Designing a minibinder against a Streptomyces beta-propeller protein

The binder covers a patch of beta strands and adjoining loops on a PQQ-binding-like beta-propeller repeat protein from Streptomyces. The patch offers an exposed strand edge, aromatic and aliphatic side chains, and a few charged groups. All structures and changes in binding described here come from calculation, and none has been checked by experiment.

The target, possibly one domain of the full protein, is: MRCPPLGGRRHESWKFEAGDEVQAPPAVANGMAYFGSVDGKLHAVDTATGRQRWDLAVDGGVTAGRGGLFNSPVLNGNVVYVTTGHGLYAVDAATGRERWRHATDRSFGWSPVMADEMLYAVGFDRSRSSTLYALKL

The starting binder, 63 residues long, is: MLTITFPADENPTEEEFAEYLKKILKEVEEGGLPKILERYNLTEEEGKVLLKFAQAMEKYLSQ

In silico complex, binder last:
């Protein structure tokens, strides 16, 4: 992935090579870029240098044709939130350690949405029943 | 974490889901929050959360 720094120096650029394709825009804040690759890894890269600070194989990586991280992460404070075909995950932005997960058989087709101090994620299943997950931030 | 179950098709497209959310919003505009509480068997708290989600997500999907 090529990701020029946001703000700051005009002439600096770099590229970062994830282990697989990156399909969604990164979440950028506090000098860091957070993005998922289709192999199921969440990467944290310093925007000034392009050096990776950490990565995490979310849910142990891609399994059995369920795909990787296709949705943009969402950042709030020191937490990176990601949705996958297997759940909603909260990851420590500084360390890359999973804080918690809500694993499910439901598919999360979109990034979480933040509004009014809430984070929302919707999962879909085969029973024509959808589940809204709402988290107070 | 609050969890709310409501009817929707499996894996809708963005357009399909945006239209679904618009219908929820229109129902509330016409008949108020009680309309969706009864339809989806929700408490008042759950209905308020679903309404806020519908507003935020429909806006996101329609951009």

At the start, the binder's first strand pairs with the target's backbone at S130, L132 and A134. The following loop runs past target F124 and R128, while helices 1 and 3 cover target W110, V113, Y120 and V122. Every mutation is in the binder, and every residue numbered above 63 is the target's. Each round mutates the reference, the best design so far, and is compared with it.

What does Y60F, in helix 3, do in round 1?

Prediction: Binding is essentially unchanged in the calculation. Both rings rest against target V113, which suggests that the hydroxyl adds little at this stage. The starting design remains the reference.

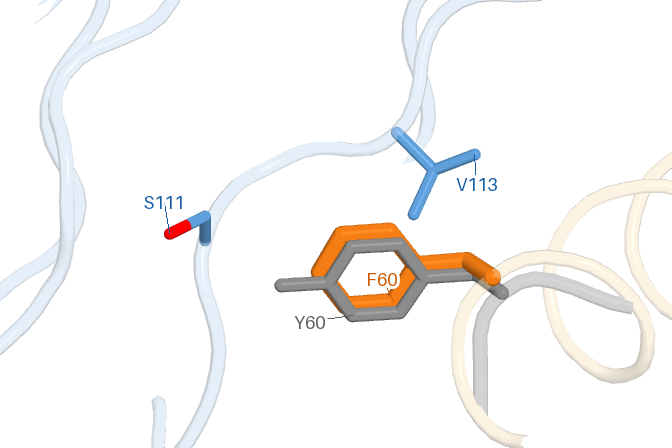
Y60F near target S111 and V113, with the old side chain gray, the new one orange and the target's residues blue. Each close-up shows one of several predicted models, with close polar atoms joined by dashes; the text goes by what most predictions agree on, which may be fewer bonds.

How does the loop mutation A8M fare in round 2?

Prediction: It is favored by the calculation. Alanine offers a backbone hydrogen bond to target R128. Methionine instead reaches the ring of F124, its backbone bonds to S130, and binder F53 gains contact with V113. The longer, flexible side chain probably covers nonpolar surface that alanine cannot reach. A8M enters the reference.

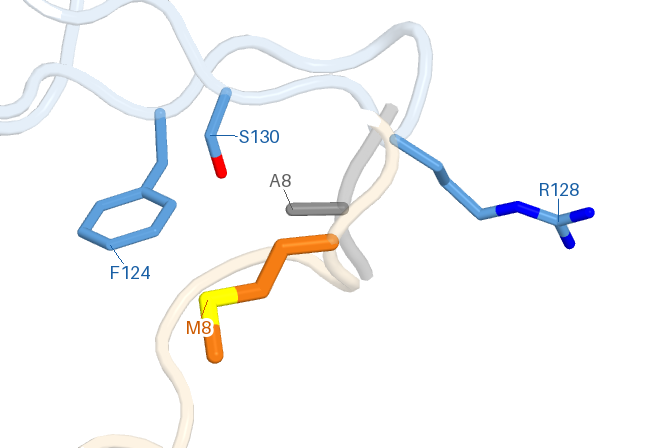
A8M with target F124, R128 and S130.

What follows from E10T in the loop and K52A in helix 3, in round 3?

Prediction: The pair is predicted to impair binding. E10 only grazes target F124, D125 and R126, and threonine grazes just F124. Position 52 stays at the fringe of Y120. Two charges disappear, but these faint contacts do not explain the result. The reference stands.

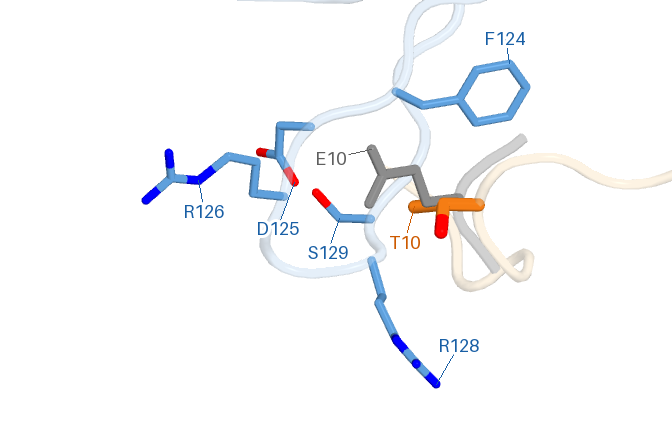
E10T with target F124, D125, R126, R128 and S129.

Round 4 combines F6Y and M8R in the loop with M57R in helix 3; what happens?

Prediction: The calculation strongly disfavors the combination and cannot place the binder reliably. In the reference, F6 lies against target S130 and L132, M8 against F124, and M57 against W110 and V113. Bringing a hydroxyl and two positive charges to this largely nonpolar surface is plausibly costly, though no single mutation can be blamed. None is kept.

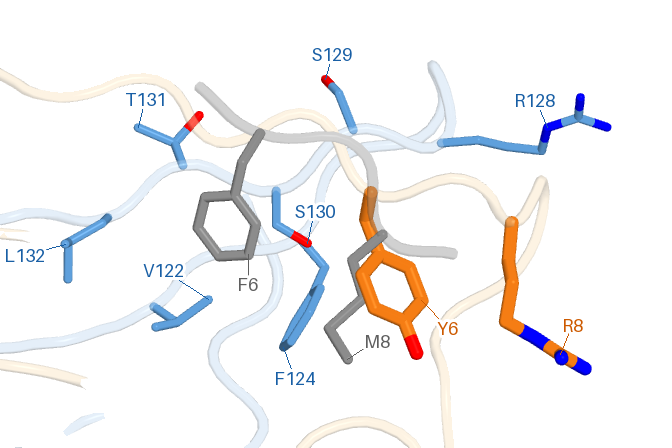
F6Y and M8R, laid onto the earlier design's pose, near target V122, F124, R128, S130 and L132.

What about F17H in helix 1 with A56V in helix 3, in round 5?

Prediction: Binding is expected to weaken. Histidine keeps phenylalanine's contact with target W110 and adds V122, while valine settles against A115. New polar links form to T131 and D116, but binder F6, M8 and F53 lose contact with L132, F124 and V113, respectively. A more polar ring or a bulkier residue 56 may shift the fit. The reference stays.

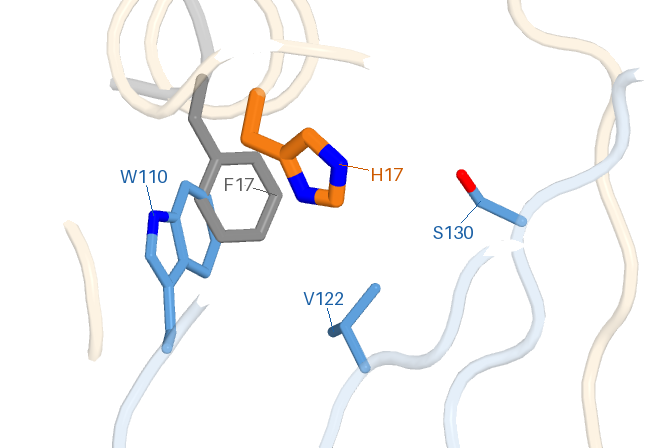
F17H with target W110, V122 and S130.

How do E10P in the loop and L51F in helix 3 perform in round 6?

Prediction: Together they are predicted to improve binding. Where glutamate skims the target, proline rests against R128, and it may also stiffen the loop. Neither residue at 51 makes a lasting target contact, so any effect there is probably indirect. The credit cannot be divided, and both join the reference.

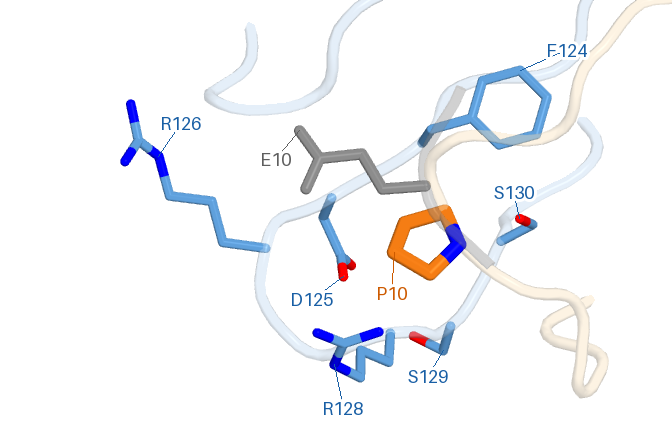
E10P with target F124, D125, R126 and R128.

What does L61F, near the end of helix 3, bring in round 7?

Prediction: A large loss of binding is computed. Phenylalanine touches target W110 just as leucine does, but binder F53 loses V113. The broad, rigid ring may fit poorly beside the tryptophan and displace the helix. L61 stays.

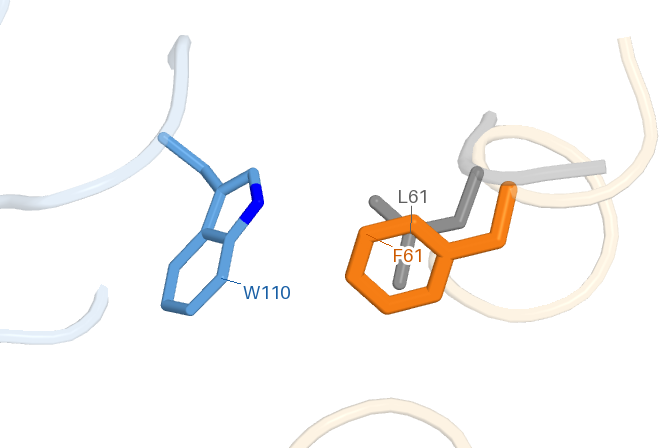
L61F with target W110.

In round 8, what is the effect of F17V and K52V?

Prediction: They are heavily disfavored by the calculation, which finds no dependable bound arrangement. In the reference, F17 meets target W110 and K52 forms a salt bridge with D116. Valine offers neither the large ring nor the charge, and it is a poor helix former, so either mutation could be responsible. Both are dropped.

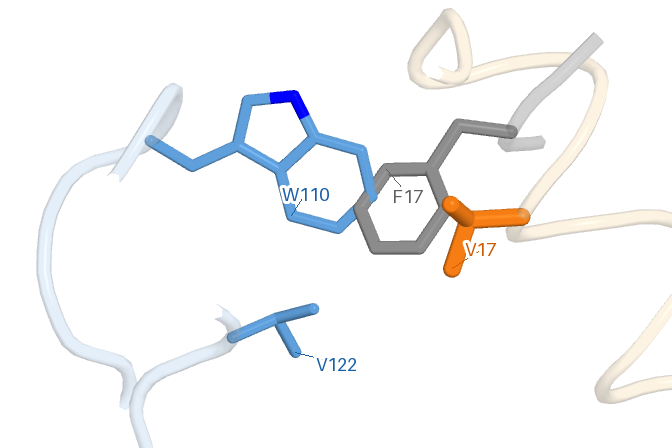
F17V with target W110 and V122.

Round 9 brings F6L, M8L and A56I; how does the design respond?

Prediction: The set is predicted to impair binding. L6 keeps the backbone bond to target S130 and the contact with L132 but loses T131. L8 touches S130 instead of F124, and I56 meets A115 and Y120 instead of V113. The binder also loses the M1 contact with W100, the D9 salt bridge with R128 and the Y60 contact with V113. All three residues remain nonpolar, so shape is the likely issue. The reference is unchanged.

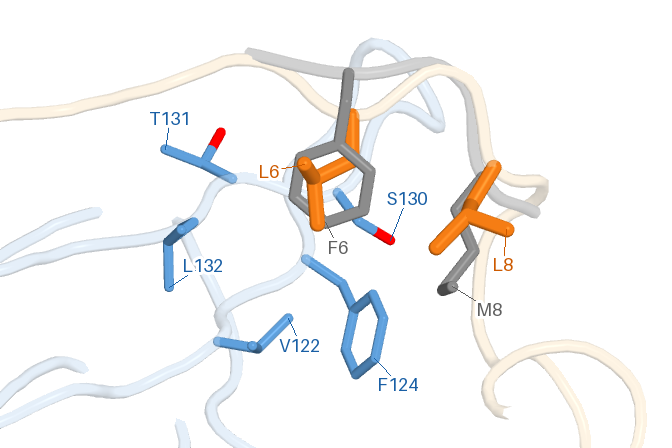
F6L and M8L with target F124, S130, T131 and L132.

What happens with F17Q alone in round 10?

Prediction: Modelled binding falls sharply. Glutamine still reaches target W110, while binder D9 loses its salt bridge with R128. A polar amide is probably a poor substitute for a large nonpolar ring against tryptophan, a reading consistent with the histidine and valine variants. F17 is retained.

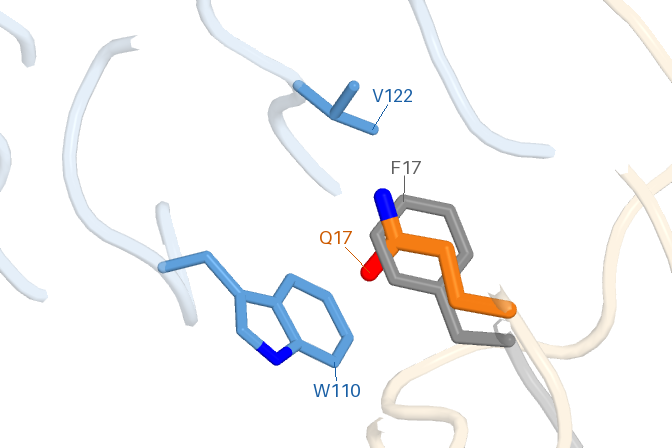
F17Q with target W110 and V122.

Where do P10Y, A56P and Y60F lead in round 11?

Prediction: The calculation strongly disfavors them. Y10 gives up proline's contact with target R128 and merely brushes F124 and D125. P56 touches A115 instead of V113, and binder F60 and F53 also leave V113. Y60F is neutral in round 1, so suspicion falls on the other two, particularly a proline that could distort helix 3. None carries forward.

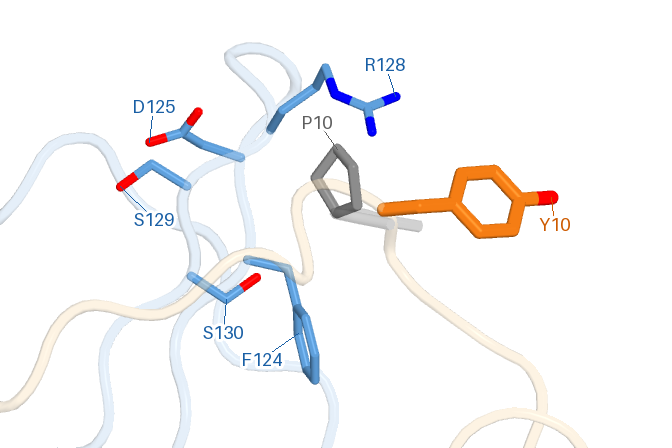
P10Y with target F124, D125 and R128.

What comes of M1N, I4T in the strand and F53L in helix 3, in round 12?

Prediction: They are predicted to impair binding severely, and the binder's placement becomes uncertain. In the reference, M1 covers target W100 and Y133, I4 pairs with and leans on L132, and F53 spans V113, Y120, V122 and L132. Shrinking or adding polarity to all three probably removes too much hydrophobic contact. The reference holds.

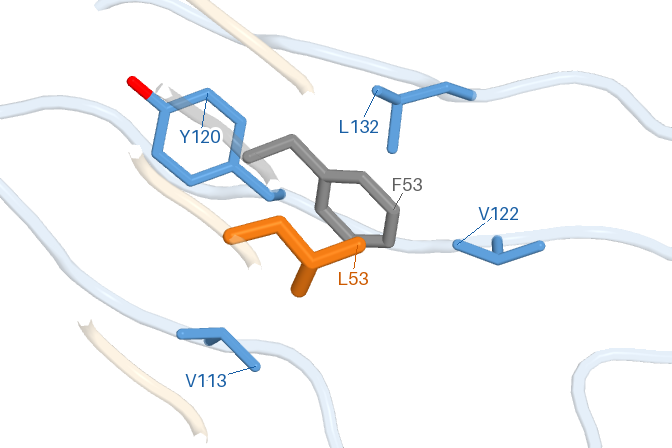
F53L with target V113, Y120, V122 and L132.

How do M1L and F53A fare in round 13?

Prediction: This pair is disfavored by the calculation. L1 meets target H102 and L135 instead of W100 and Y133. A53 retains Y120 and L132 but loses V113 and V122. Binder A56 and M57 pick up Y120 and V122, perhaps partly filling the gap, while M57 leaves W110 and D9 loses its salt bridge with R128. Neither mutation is kept.

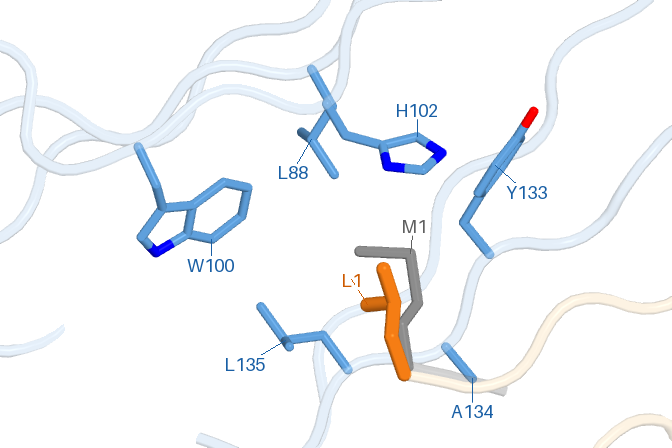
M1L with target W100, H102, Y133 and L135.

What do T5N in the strand, E14D in helix 1 and L50F in helix 3 do in round 14?

Prediction: The three are predicted to improve binding. T5 and E14 make only glancing contacts, whereas N5 hydrogen-bonds to target T131 and D14 to W110. Position 50 stays marginal to L132, and binder F53 loses V113, so that loss need not signal a poorer design. The new hydrogen bonds are a plausible cause, though no mutation is isolated. All three enter the reference.

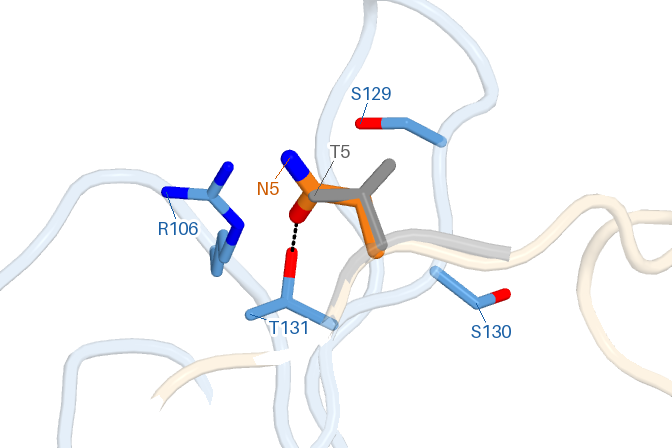
T5N with target S129, S130 and T131.

What is the result of L61Y in round 15?

Prediction: The calculation disfavors it by a wide margin. Tyrosine keeps the contact with target W110, but binder M57 loses it and M1 loses L135, even as M8 gains W110 and a backbone bond to R128. As with phenylalanine, an aromatic ring here seems to disturb the surrounding fit. Leucine remains.

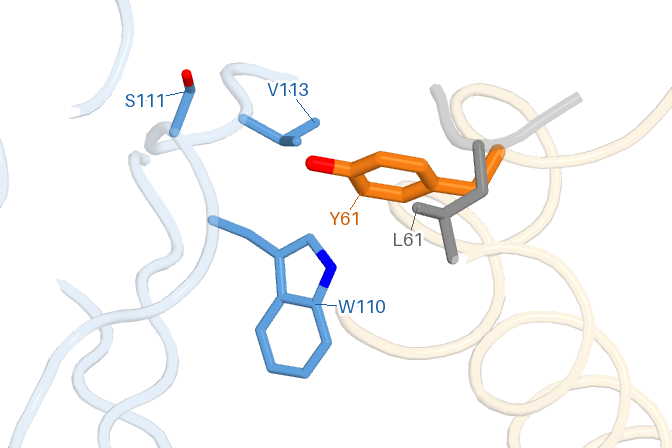
L61Y with target W110, S111 and V113.

In round 16, how does the binder respond to F50L and M57L?

Prediction: Much weaker binding is expected. Residue 50 is peripheral to target L132 either way. M57 bridges W110 and V113, while L57 touches only W110. Contacts appear with S127, D125 and R66, but binder M1 loses W100 and P12 loses W110. Leucine may lack methionine's reach, although undoing L50F could also matter. The reference is kept.

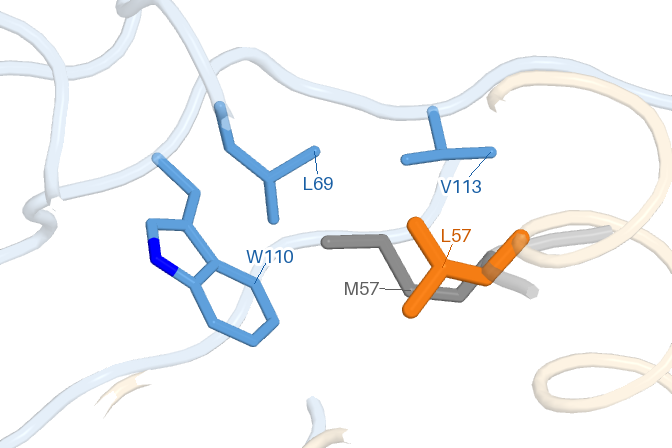
M57L with target L69, W110 and V113.

What do I4T and F53V produce in round 17?

Prediction: They are predicted to impair binding greatly, leaving no trustworthy model of the complex. In the reference, I4 and F53 both press on target L132, and F53 also covers Y120 and V122. The binder still docks with F53A in round 13 but loses its placement in both variants containing I4T, which hints that I4 matters without isolating it. Both mutations are discarded.

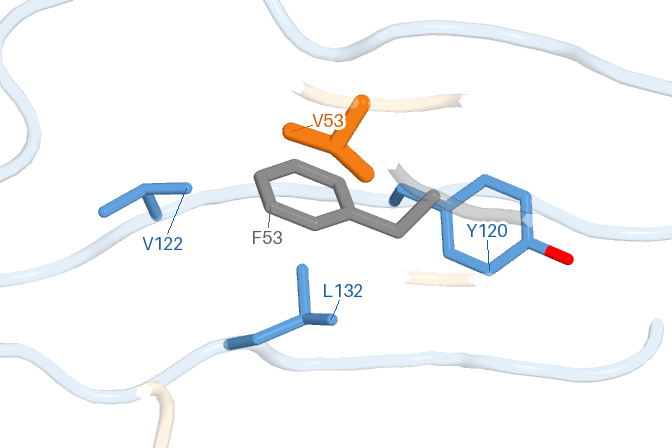
F53V with target Y120, V122 and L132.

What does the loop mutation P12A do in round 18?

Prediction: The calculation favors it. Proline lies against target W110, while alanine only skirts W110 and R66. Elsewhere, binder F6 gains V122, the M8 backbone bonds to S130 and Y60 hydrogen-bonds to S111, although M1 loses W100 and F6 loses T131. A smaller, less constrained residue may let its neighbors settle better. P12A joins the reference.

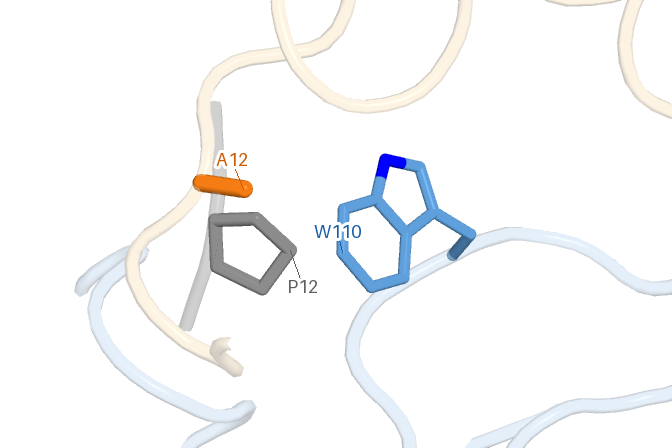
P12A with target W110.

The best design overall carries T5N, A8M, E10P, P12A, E14D, L50F and L51F. It is predicted to bind far better than the start, and its interface is modelled with confidence.

Its sequence is: MLTINFPMDPNATDEEFAEYLKKILKEVEEGGLPKILERYNLTEEEGKVFFKFAQAMEKYLSQ

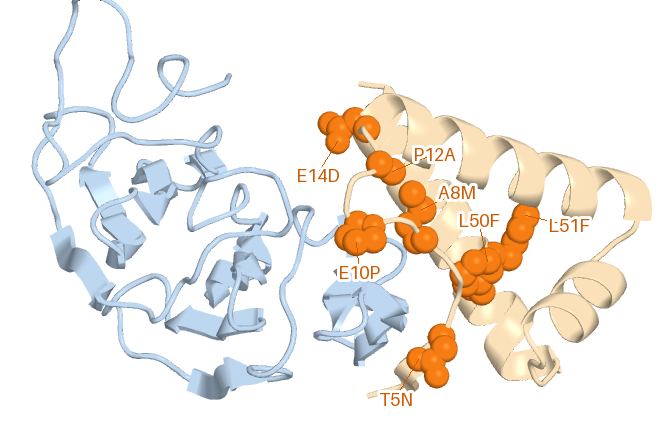
The whole final complex, with the target pale blue, the binder pale orange and the side chains that differ from the start as orange spheres.

What does this target want from a binder?

The predictions favor a strand that pairs with target S130, L132 and A134, backed by hydrophobic side chains: M1 against Y133, and I4, F6 and F53 around L132, with F53 also covering Y120 and V122. At target W110 they favor an aromatic ring at binder position 17, leucine at 61 and a flexible methionine at 57 that also reaches V113. In the loop they favor methionine at 8 and alanine at 12.

Around this core, the favored design has proline at 10 against target R128, hydrogen bonds from N5 to T131 and D14 to W110, and a salt bridge from K52 to D116. These positions, like 1, 4, 6, 53 and 57, are tested only in combinations, so their individual value is less certain.

The calculations argue most directly against aromatic rings at 61 and glutamine at 17. More tentatively, they argue against larger residues or proline at 56, and against shrinking the hydrophobic core or bringing polar or charged groups into it.